Scientist: What is the target, and where does the antibody sit on it?

Colleague: It is a cyclic nucleotide-binding domain-containing protein from a Xanthomonadales bacterium. The site spans strands, neighbouring loops and a helix near the C-terminus. All structures and binding outcomes here are computer predictions, not measurements.

Scientist: The target sequence is: MPYAPIDILKFLDGSHGFVRYSKGKEIFREGEPGDRMFVIVEGEVRLSINGQQLAVEYPGGIVGEMSLIEQADRSATASALTNCVLAPLDLAGFKNLVAREPQFAIQVMQVLSRRLRMANEVLNLY

The starting Fv, numbered sequentially along each chain, is: VH: QVQLQQPGAEVVKPGASVRLSCKASGYIFTYYVMNWVKQRPGQGLEWIGNIYPGMSYTNHNEKFKSKATLTADTSSSTAYMQLSSLTSDDSAVYYCARDLYGQLVFEYWGQGTTLTVSS VL: DVQMTQSPASLSVSVGETVTITCRASENVNNNLAWYQQKQGKSPQLLVYAASKLEAGVPSRFSGSGSGTQYSLKINSLQSEDFGSYYCQHVYDYPFTFGSGTKLEIK

Folding the sequences together gives this model.
């Protein structure tokens, strides 16, 4: 699996930027400004809009990337479904990782591609 | 078309272990969560746990944490549940169920395996 | 753990009647609630998710409603194929618990 959490963690060398969220804690709220994305190292993160669950992300997944990439407010609320360990990454950190390890950008694109394919499968079943 | 194939019946002796299988087809096995559910005769439904097959990442109902071990073989698109130290209370129908993407509710169900624990 | 209290336990009704089944969660489950139908000898089938959204292929005579801790499944103009058992389930927090079920019998 190209999105393994361990592989992504290699790109965060020298940093102790891991953030822990207890089960039930809100990580970010829909409509807030967002300046970072998170890589899920441990646990599960629920994404919702207006209280409606959209998806659950698990280790090797990412959340908050749209605000970072599109430079827009959070499009969803993220909350910890279980105890979580997340690796935050702001825009400067994202650019630095891409410059040093272009494979990181490929991994992010693969996660987004997987999400798009799954969404298309649901639509094509109709 | 999504299908979850389970054996119809298993008969085992008390104290033994059994491994129940759930063979998935018609979808990308590692993209969805597989759940296991117990139903004793004439009774309701109990969630046992789930597995994210691509990561072998699992969650359990605490009631079943020592009873059930959940695994998956991605090469055969098959989820497994091993039940240990069987007693008559374990006699039930066991279902596997795949989630609805992103919602965690159980969209597709296997036909169930009837487990009989009999001396 | 979130407990689901489902009522009634059973109903005997005629074809054409409207029935309502209710489910109360011990805490707010934020519309993370599903309804399943189980016909005798068969596996459950998803009817409603997210409290009010119908699964594909489910007839429009079924509807879900509610929020917070109280949820309902309504069946308008009951058909003979609707008999069986109905279960609510939350998927808000682990463990994902089911209601005790409602057995719907056709007179």
């Amino acid at each position: 699996m190209p999105y393994a959490p361990i592989d992504i963690l290699k790109f965060l060398d020298g940093s102790h930027g891991f953030v822990r969220y207890s089960k039930g804690k809100e990580i970010f709220r829909e409509g807030e400004p967002g300046d970072r994305m998170f890589v899920i190292v441990e646990g599960e993160v629920r994404l919702s809009i207006n209280g409606q669950q959209l998806a659950v992300e698990y280790p090797g997944g990412i959340v908050g990337e749209m605000s970072l990439i599109e430079q827009a407010d959070r499009s969803a609320t993220a909350s910890a479904l279980t105890n979580c360990v997340l690796a935050p990454l702001d825009l400067a950190g994202f650019k630095n990782l891409v410059a040093r390890e272009p494979q990181f950008a490929i991994q992010v694109m693969q996660v987004l591609s997987r999400r798009l394919r799954m969404a298309n499968e649901v639509l094509n079943l109709y | 078309q999504v299908q979850l194939q389970q054996p119809g019946a298993e008969v085992v002796k008390p104290g033994a272990s059994v491994r129940l299988s759930c063979k998935a087809s018609g979808y990308i096995f590692t993209y969805y969560v597989m759940n296991w559910v117990k139903q004793r005769p004439g009774q309701g439904l109990e969630w046992i746990g789930n597995i994210y097959p691509g990561m072998s990442y699992t969650n359990h109902n605490e009631k079943f944490k020592s009873k059930a071990t959940l695994t998956a073989d991605t090469s055969s698109s098959t989820a497994y549940m091993q039940l240990s130290s069987l007693t008559s209370d374990d006699s039930a129908v066991y279902y596997c169920a795949r989630d609805l993407y992103g919602q965690l509710v159980f969209e597709y169900w296997g036909q169930g395996t009837t487990l009989t624990v009999s001396s | 753990d979130v407990q689901m209290t489902q009522s009634p336990a059973s109903l005997s009704v005629s074809v054409g009647e409207t029935v309502t089944i209710t489910c109360r969660a011990s805490e707010n489950v934020n519309n993370n609630l599903a309804w399943y139908q189980q016909k005798q000898g068969k596996s459950p089938q998803l009817l409603v998710y997210a409290a009010s959204k119908l699964e594909a292929g489910v007839p429009s005579r079924f509807s879900g409603s509610g929020s917070g801790t109280q949820y309902s499944l309504k069946i308008n103009s009951l058909q003979s194929e609707d008999f069986g058992s109905y279960y609510c389930q939350h998927v808000y927090d682990y463990p994902f618990t089911f209601g005790s079920g409602t057995k719907l019998e056709i007179k």

What holds them together?

Colleague: VH Tyr52, Tyr57 and Asn59 and VL Tyr94 all hydrogen-bond to target Glu44. CDR-H3 meets target Gln53, Val56 and Met118, CDR-H1 lies against the helix, and CDR-L3 reaches target Lys23 and Arg46. Each step is compared with the parent, the best design so far.

Scientist: What does VH Tyr57→Ile do in CDR-H2?

Colleague: Predicted binding is much weaker. Isoleucine has neither the ring that rests on target Glu44 nor the hydroxyl that bonds to it. Either loss could matter, but the variant has no reliable pose to inspect.

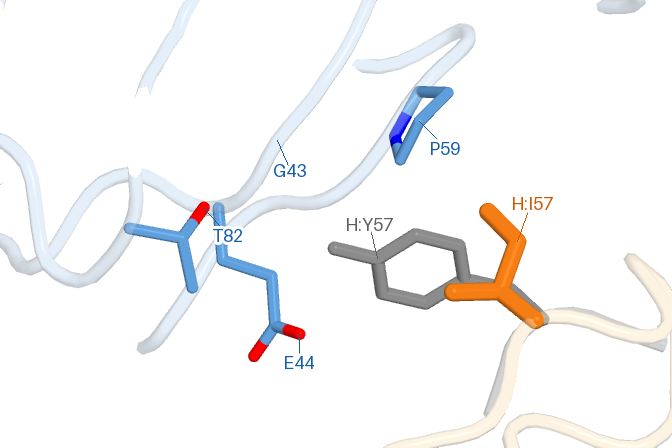
VH Tyr57→Ile is overlaid on the parent's pose near target Glu44 and Pro59, with the old side chain gray, the new orange and target residues blue. The close-ups each come from a single predicted structure, whose polar contacts are dashed; a bond that most other predictions lack is treated as absent in the text.

Scientist: And VH Tyr57→Phe, Tyr101→Glu and Gln103→Leu together?

Colleague: The predicted effect is strongly negative, again without a trustworthy pose. Phe57 lacks the hydroxyl for target Glu44, Glu101 puts charge where a ring covered target Met118, and Leu103 lacks the amide that bonded to target Gln53's backbone. Their shares cannot be separated.

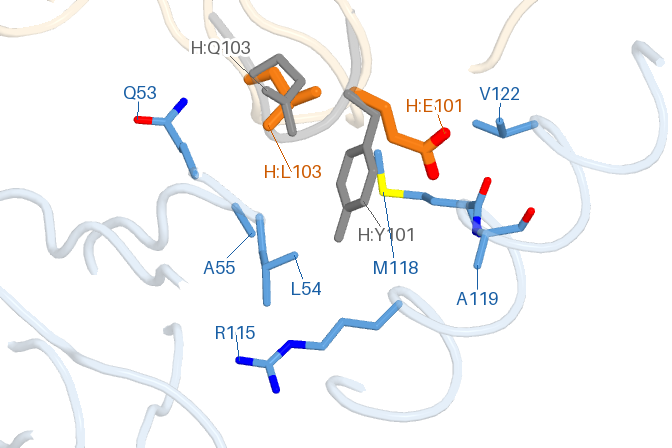
VH Tyr101→Glu and Gln103→Leu are overlaid on the parent's pose near target Gln53, Met118 and Val122.

Scientist: What about VL Tyr94→Phe in CDR-L3?

Colleague: Predicted affinity decreases sharply, and the pose becomes uncertain. The tyrosine lies against target Glu44, Leu81 and Thr82. Only its hydroxyl is removed, so the hydrogen bond to Glu44 appears important.

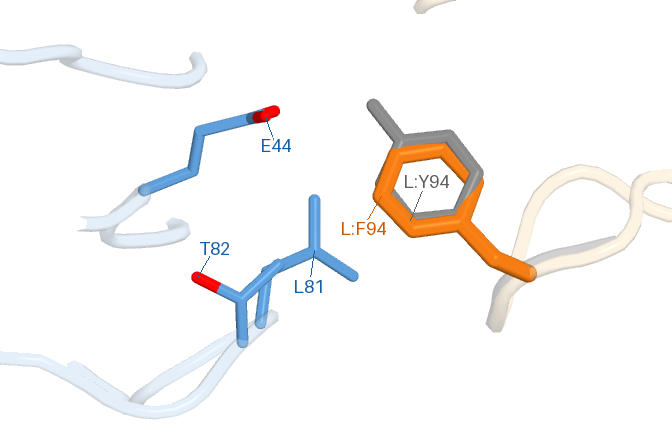
VL Tyr94→Phe is overlaid on the parent's pose beside target Glu44, Leu81 and Thr82.

Scientist: Suppose we pair VH Tyr31→Asp in CDR-H1 with VL Tyr49→Trp in the framework.

Colleague: That is predicted to bind more tightly and becomes the parent. Trp49 reaches target Val122, where tyrosine had no lasting contact. The pose shifts: Asp31 only grazes target Arg114, which Tyr31 rested on, and VH Tyr101 now meets that arginine. Added hydrophobic contact and an acid near the helix's arginines could each help.

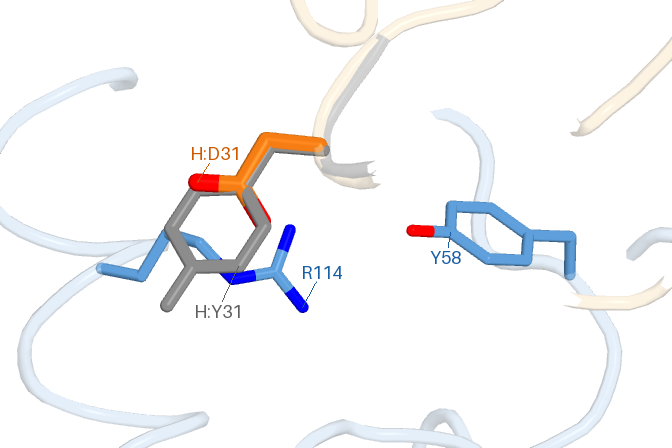
VH Tyr31→Asp is shown near target Tyr58 and Arg114, with the old binder overlaid on the new pose.

Scientist: How about VH Met55→Arg with VL Val29→Ile and Asn32→Leu?

Colleague: They are predicted to stabilize the complex, and all three are kept. Arg55 retains methionine's contacts with target Leu9 and Pro59, but not Tyr58. In CDR-L1, Ile29 stays clear of the target, while Leu32 settles against target Gln53, which asparagine only brushed. VH Gln103 gains a hydrogen bond to Gln53, though VH Tyr101 leaves Arg114. A closer fit around Gln53 may contribute.

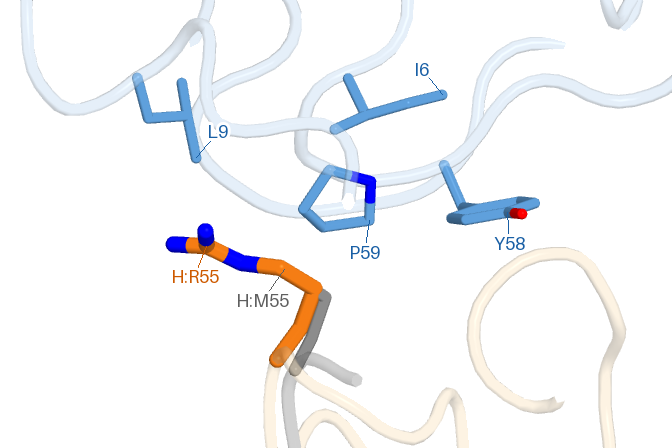
VH Met55→Arg is shown among target Ile6, Leu9, Tyr58 and Pro59.

Scientist: Does VH Ile28→Asp in CDR-H1 matter?

Colleague: Predicted binding is essentially unchanged, so the parent stays. Contact with target Tyr3 disappears, as does VH Arg55's with target Leu9, suggesting that neither is crucial.

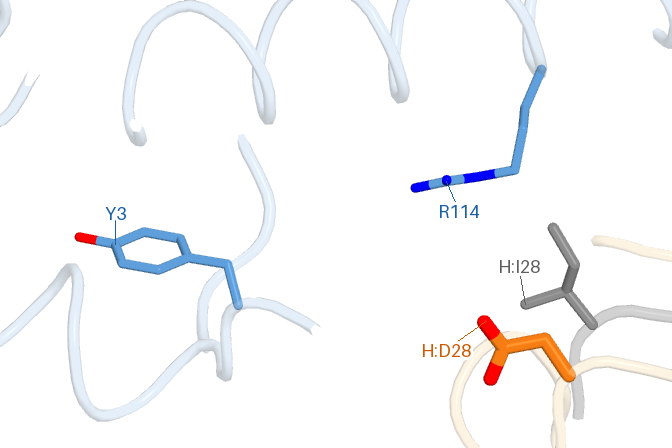
VH Ile28→Asp is shown near target Tyr3 and Arg114.

Scientist: What happens with VH Gln103→Leu and VL Tyr94→Ser?

Colleague: The pair is predicted to bind more weakly. Leu103 trades side-chain hydrogen bonds to target Gln53 and Leu54 for packing against Gln53 and Val122. Ser94 makes backbone bonds to target Lys23 and Leu81 but loses the ring's packing and the Glu44 bond. VL Asp93's salt bridge to Lys23 also breaks, and VH Arg55 nears the like-charged target Arg114. The new contacts apparently fail to compensate.

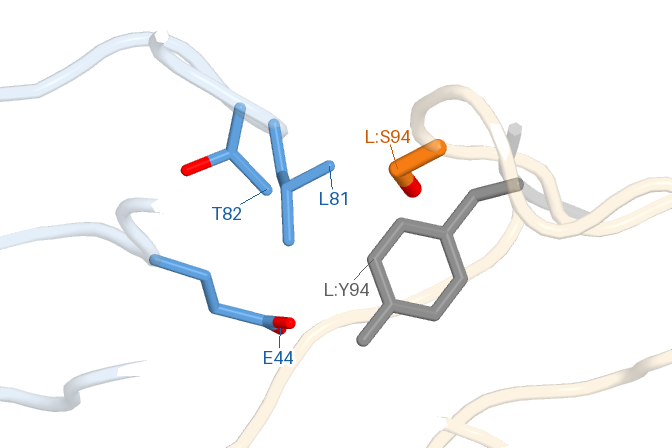
VL Tyr94→Ser is shown beside target Glu44, Leu81 and Thr82.

Scientist: And VH Gly54→Ala in CDR-H2?

Colleague: Predicted affinity increases, making this the parent. Neither residue has a persistent target contact, so contacts don't explain it. Alanine restricts backbone motion and might steady the loop.

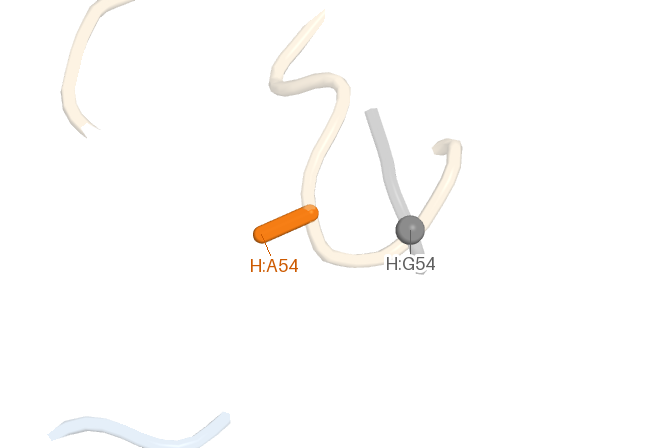
VH Gly54→Ala is shown with no target residue close enough to draw.

Scientist: What of VH Tyr52→Ile and Leu104→Met with VL Tyr94→Trp?

Colleague: They are predicted to destabilize the complex greatly. Ile52 still touches target Tyr58, and Met104 keeps target Val56 while adding Leu81. Trp94, however, loses the Glu44 hydrogen bond and the Leu81 contact, and VH Tyr57 slips off target Gly43. That fits a need for tyrosine at VL 94, though the other substitutions may contribute.

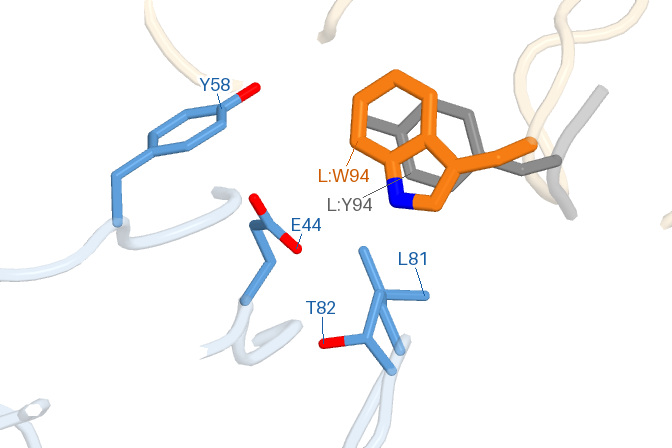
VL Tyr94→Trp is shown among target Glu44, Tyr58, Leu81 and Thr82.

Scientist: What if VL Tyr94→Phe comes with VH Ile28→Leu?

Colleague: Predicted binding is weaker. Leu28 leans on target Tyr3, whereas isoleucine in this parent just skims target Arg117. Phe94 preserves the packing against target Glu44, Leu81 and Thr82 but cannot hydrogen-bond. Given the earlier result with phenylalanine alone, the missing hydroxyl is the likelier cause.

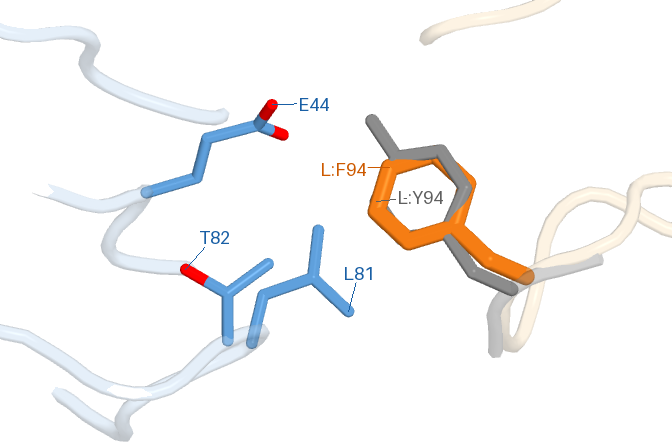
VL Tyr94→Phe is shown next to target Glu44, Leu81 and Thr82.

Scientist: How do VH Tyr32→Gly and Tyr57→Asn fare with VL Asp93→Leu?

Colleague: They are predicted to bind far more weakly. Gly32 gives up packing on target Met118 and a hydrogen bond to Glu121. Asn57 bonds to target Glu44, but loses the ring's spread over Gly43, Glu44 and Pro59. Leu93 replaces the salt bridge to target Lys23 with packing. With three patches altered, no single loss can take the blame.

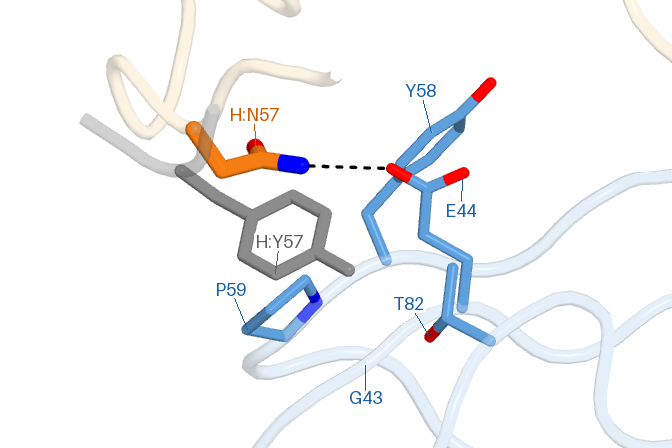
VH Tyr57→Asn is shown near target Gly43, Glu44 and Pro59.

Scientist: And VH Tyr52→Phe with Glu107→Gln?

Colleague: The predicted effect is neutral, and neither is kept. By now Tyr52 rests on target Tyr58 without bonding to Glu44, and phenylalanine does the same, so this hydroxyl seems dispensable. Gln107, in CDR-H3, loses only a glancing contact with target Leu125.

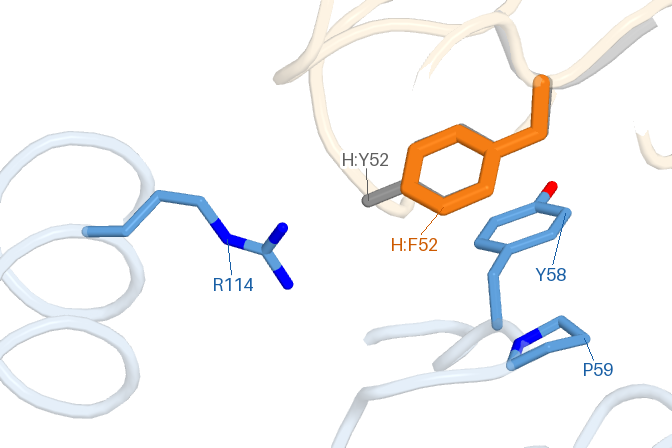
VH Tyr52→Phe is shown near target Tyr58, Pro59 and Arg114.

Scientist: What does VH Tyr57→Pro do?

Colleague: Predicted affinity decreases. Proline keeps target Pro59 but leaves Gly43 and Glu44. VH Gln103 also loses a bond to target Gln53, although VL Trp49 gains target Leu125. This parent's Tyr57 has no hydrogen bond to lose, so the ring's coverage probably matters, and proline may also distort the loop.

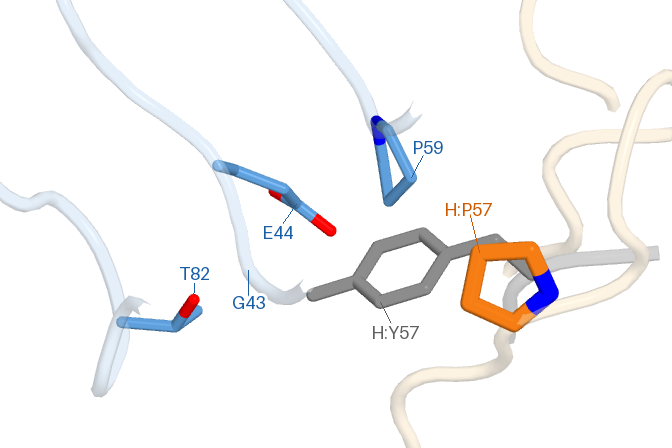
VH Tyr57→Pro is shown beside target Gly43, Glu44 and Pro59.

Scientist: And VL Asn31→Thr in CDR-L1?

Colleague: Predicted binding stays about level, and the parent stands. Neither small polar side chain consistently engages the target.

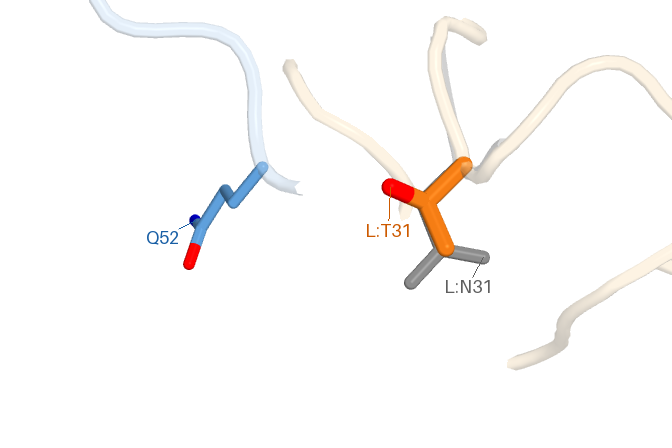
VL Asn31→Thr is shown near target Gln52.

Scientist: What about VH Asp31→Phe with VL Trp49→Tyr?

Colleague: The predicted effect is negative. In this parent, Asp31 forms a salt bridge with target Arg117 and touches Arg114 and Met118; phenylalanine keeps only Arg114. Tyr49 loses target Val122, and contacts rearrange around CDR-H2 and CDR-H3. This supports the aspartate and tryptophan as a pair, without isolating either.

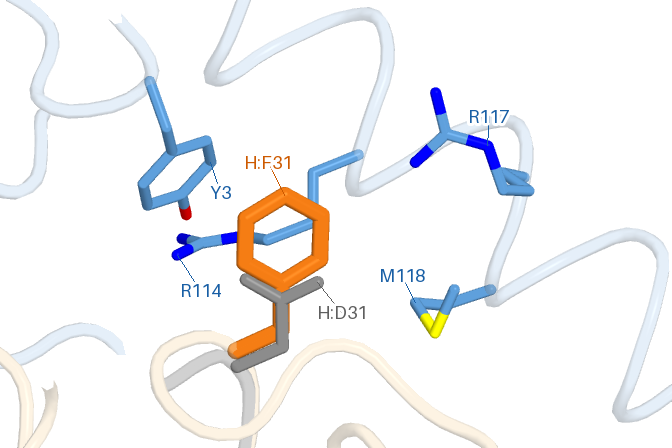
VH Asp31→Phe is shown near target Arg114, Arg117 and Met118.

Scientist: Which design comes out best overall?

Colleague: The one carrying VH Tyr31→Asp, Gly54→Ala and Met55→Arg with VL Val29→Ile, Asn32→Leu and Tyr49→Trp. It is predicted to bind much more tightly than the start, with a confidently modelled interface.

Its sequence is: VH: QVQLQQPGAEVVKPGASVRLSCKASGYIFTDYVMNWVKQRPGQGLEWIGNIYPARSYTNHNEKFKSKATLTADTSSSTAYMQLSSLTSDDSAVYYCARDLYGQLVFEYWGQGTTLTVSS VL: DVQMTQSPASLSVSVGETVTITCRASENINNLLAWYQQKQGKSPQLLVWAASKLEAGVPSRFSGSGSGTQYSLKINSLQSEDFGSYYCQHVYDYPFTFGSGTKLEIK

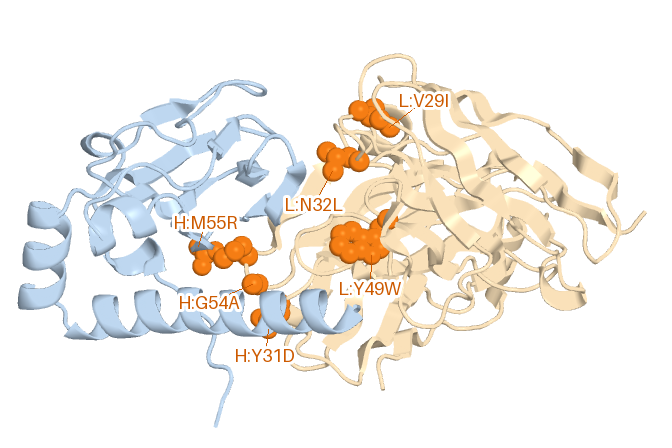
The final complex is shown with the target pale blue, the binder pale orange and side chains that differ from the start as orange spheres.

Scientist: So what does this target want from a binder?

Colleague: The predictions most clearly favor tyrosines around target Glu44: VL Tyr94 for its hydrogen bond and VH Tyr57 for its broad packing, with VH Asn59 bonding alongside. At VH 52, either tyrosine or phenylalanine suits target Tyr58, and alanine is preferred to glycine at VH 54.

The remaining preferences come from combined substitutions and are less certain. Opposite charges pair VH Asp31 with target Arg117, VH Arg55 with target Asp7, and VL Asp93 with target Lys23. Aromatic VH Tyr32, VH Tyr101 and VL Trp49 cover target Met118 and Val122 on the helix. VH Gln103 supplies hydrogen bonds around target Gln53, and VL Leu32 packs against it.

The predictions argue against removing the hydroxyl at VL 94 or the ring at VH 57, and more tentatively against trading salt bridges or VH Gln103's amide for hydrophobic contact.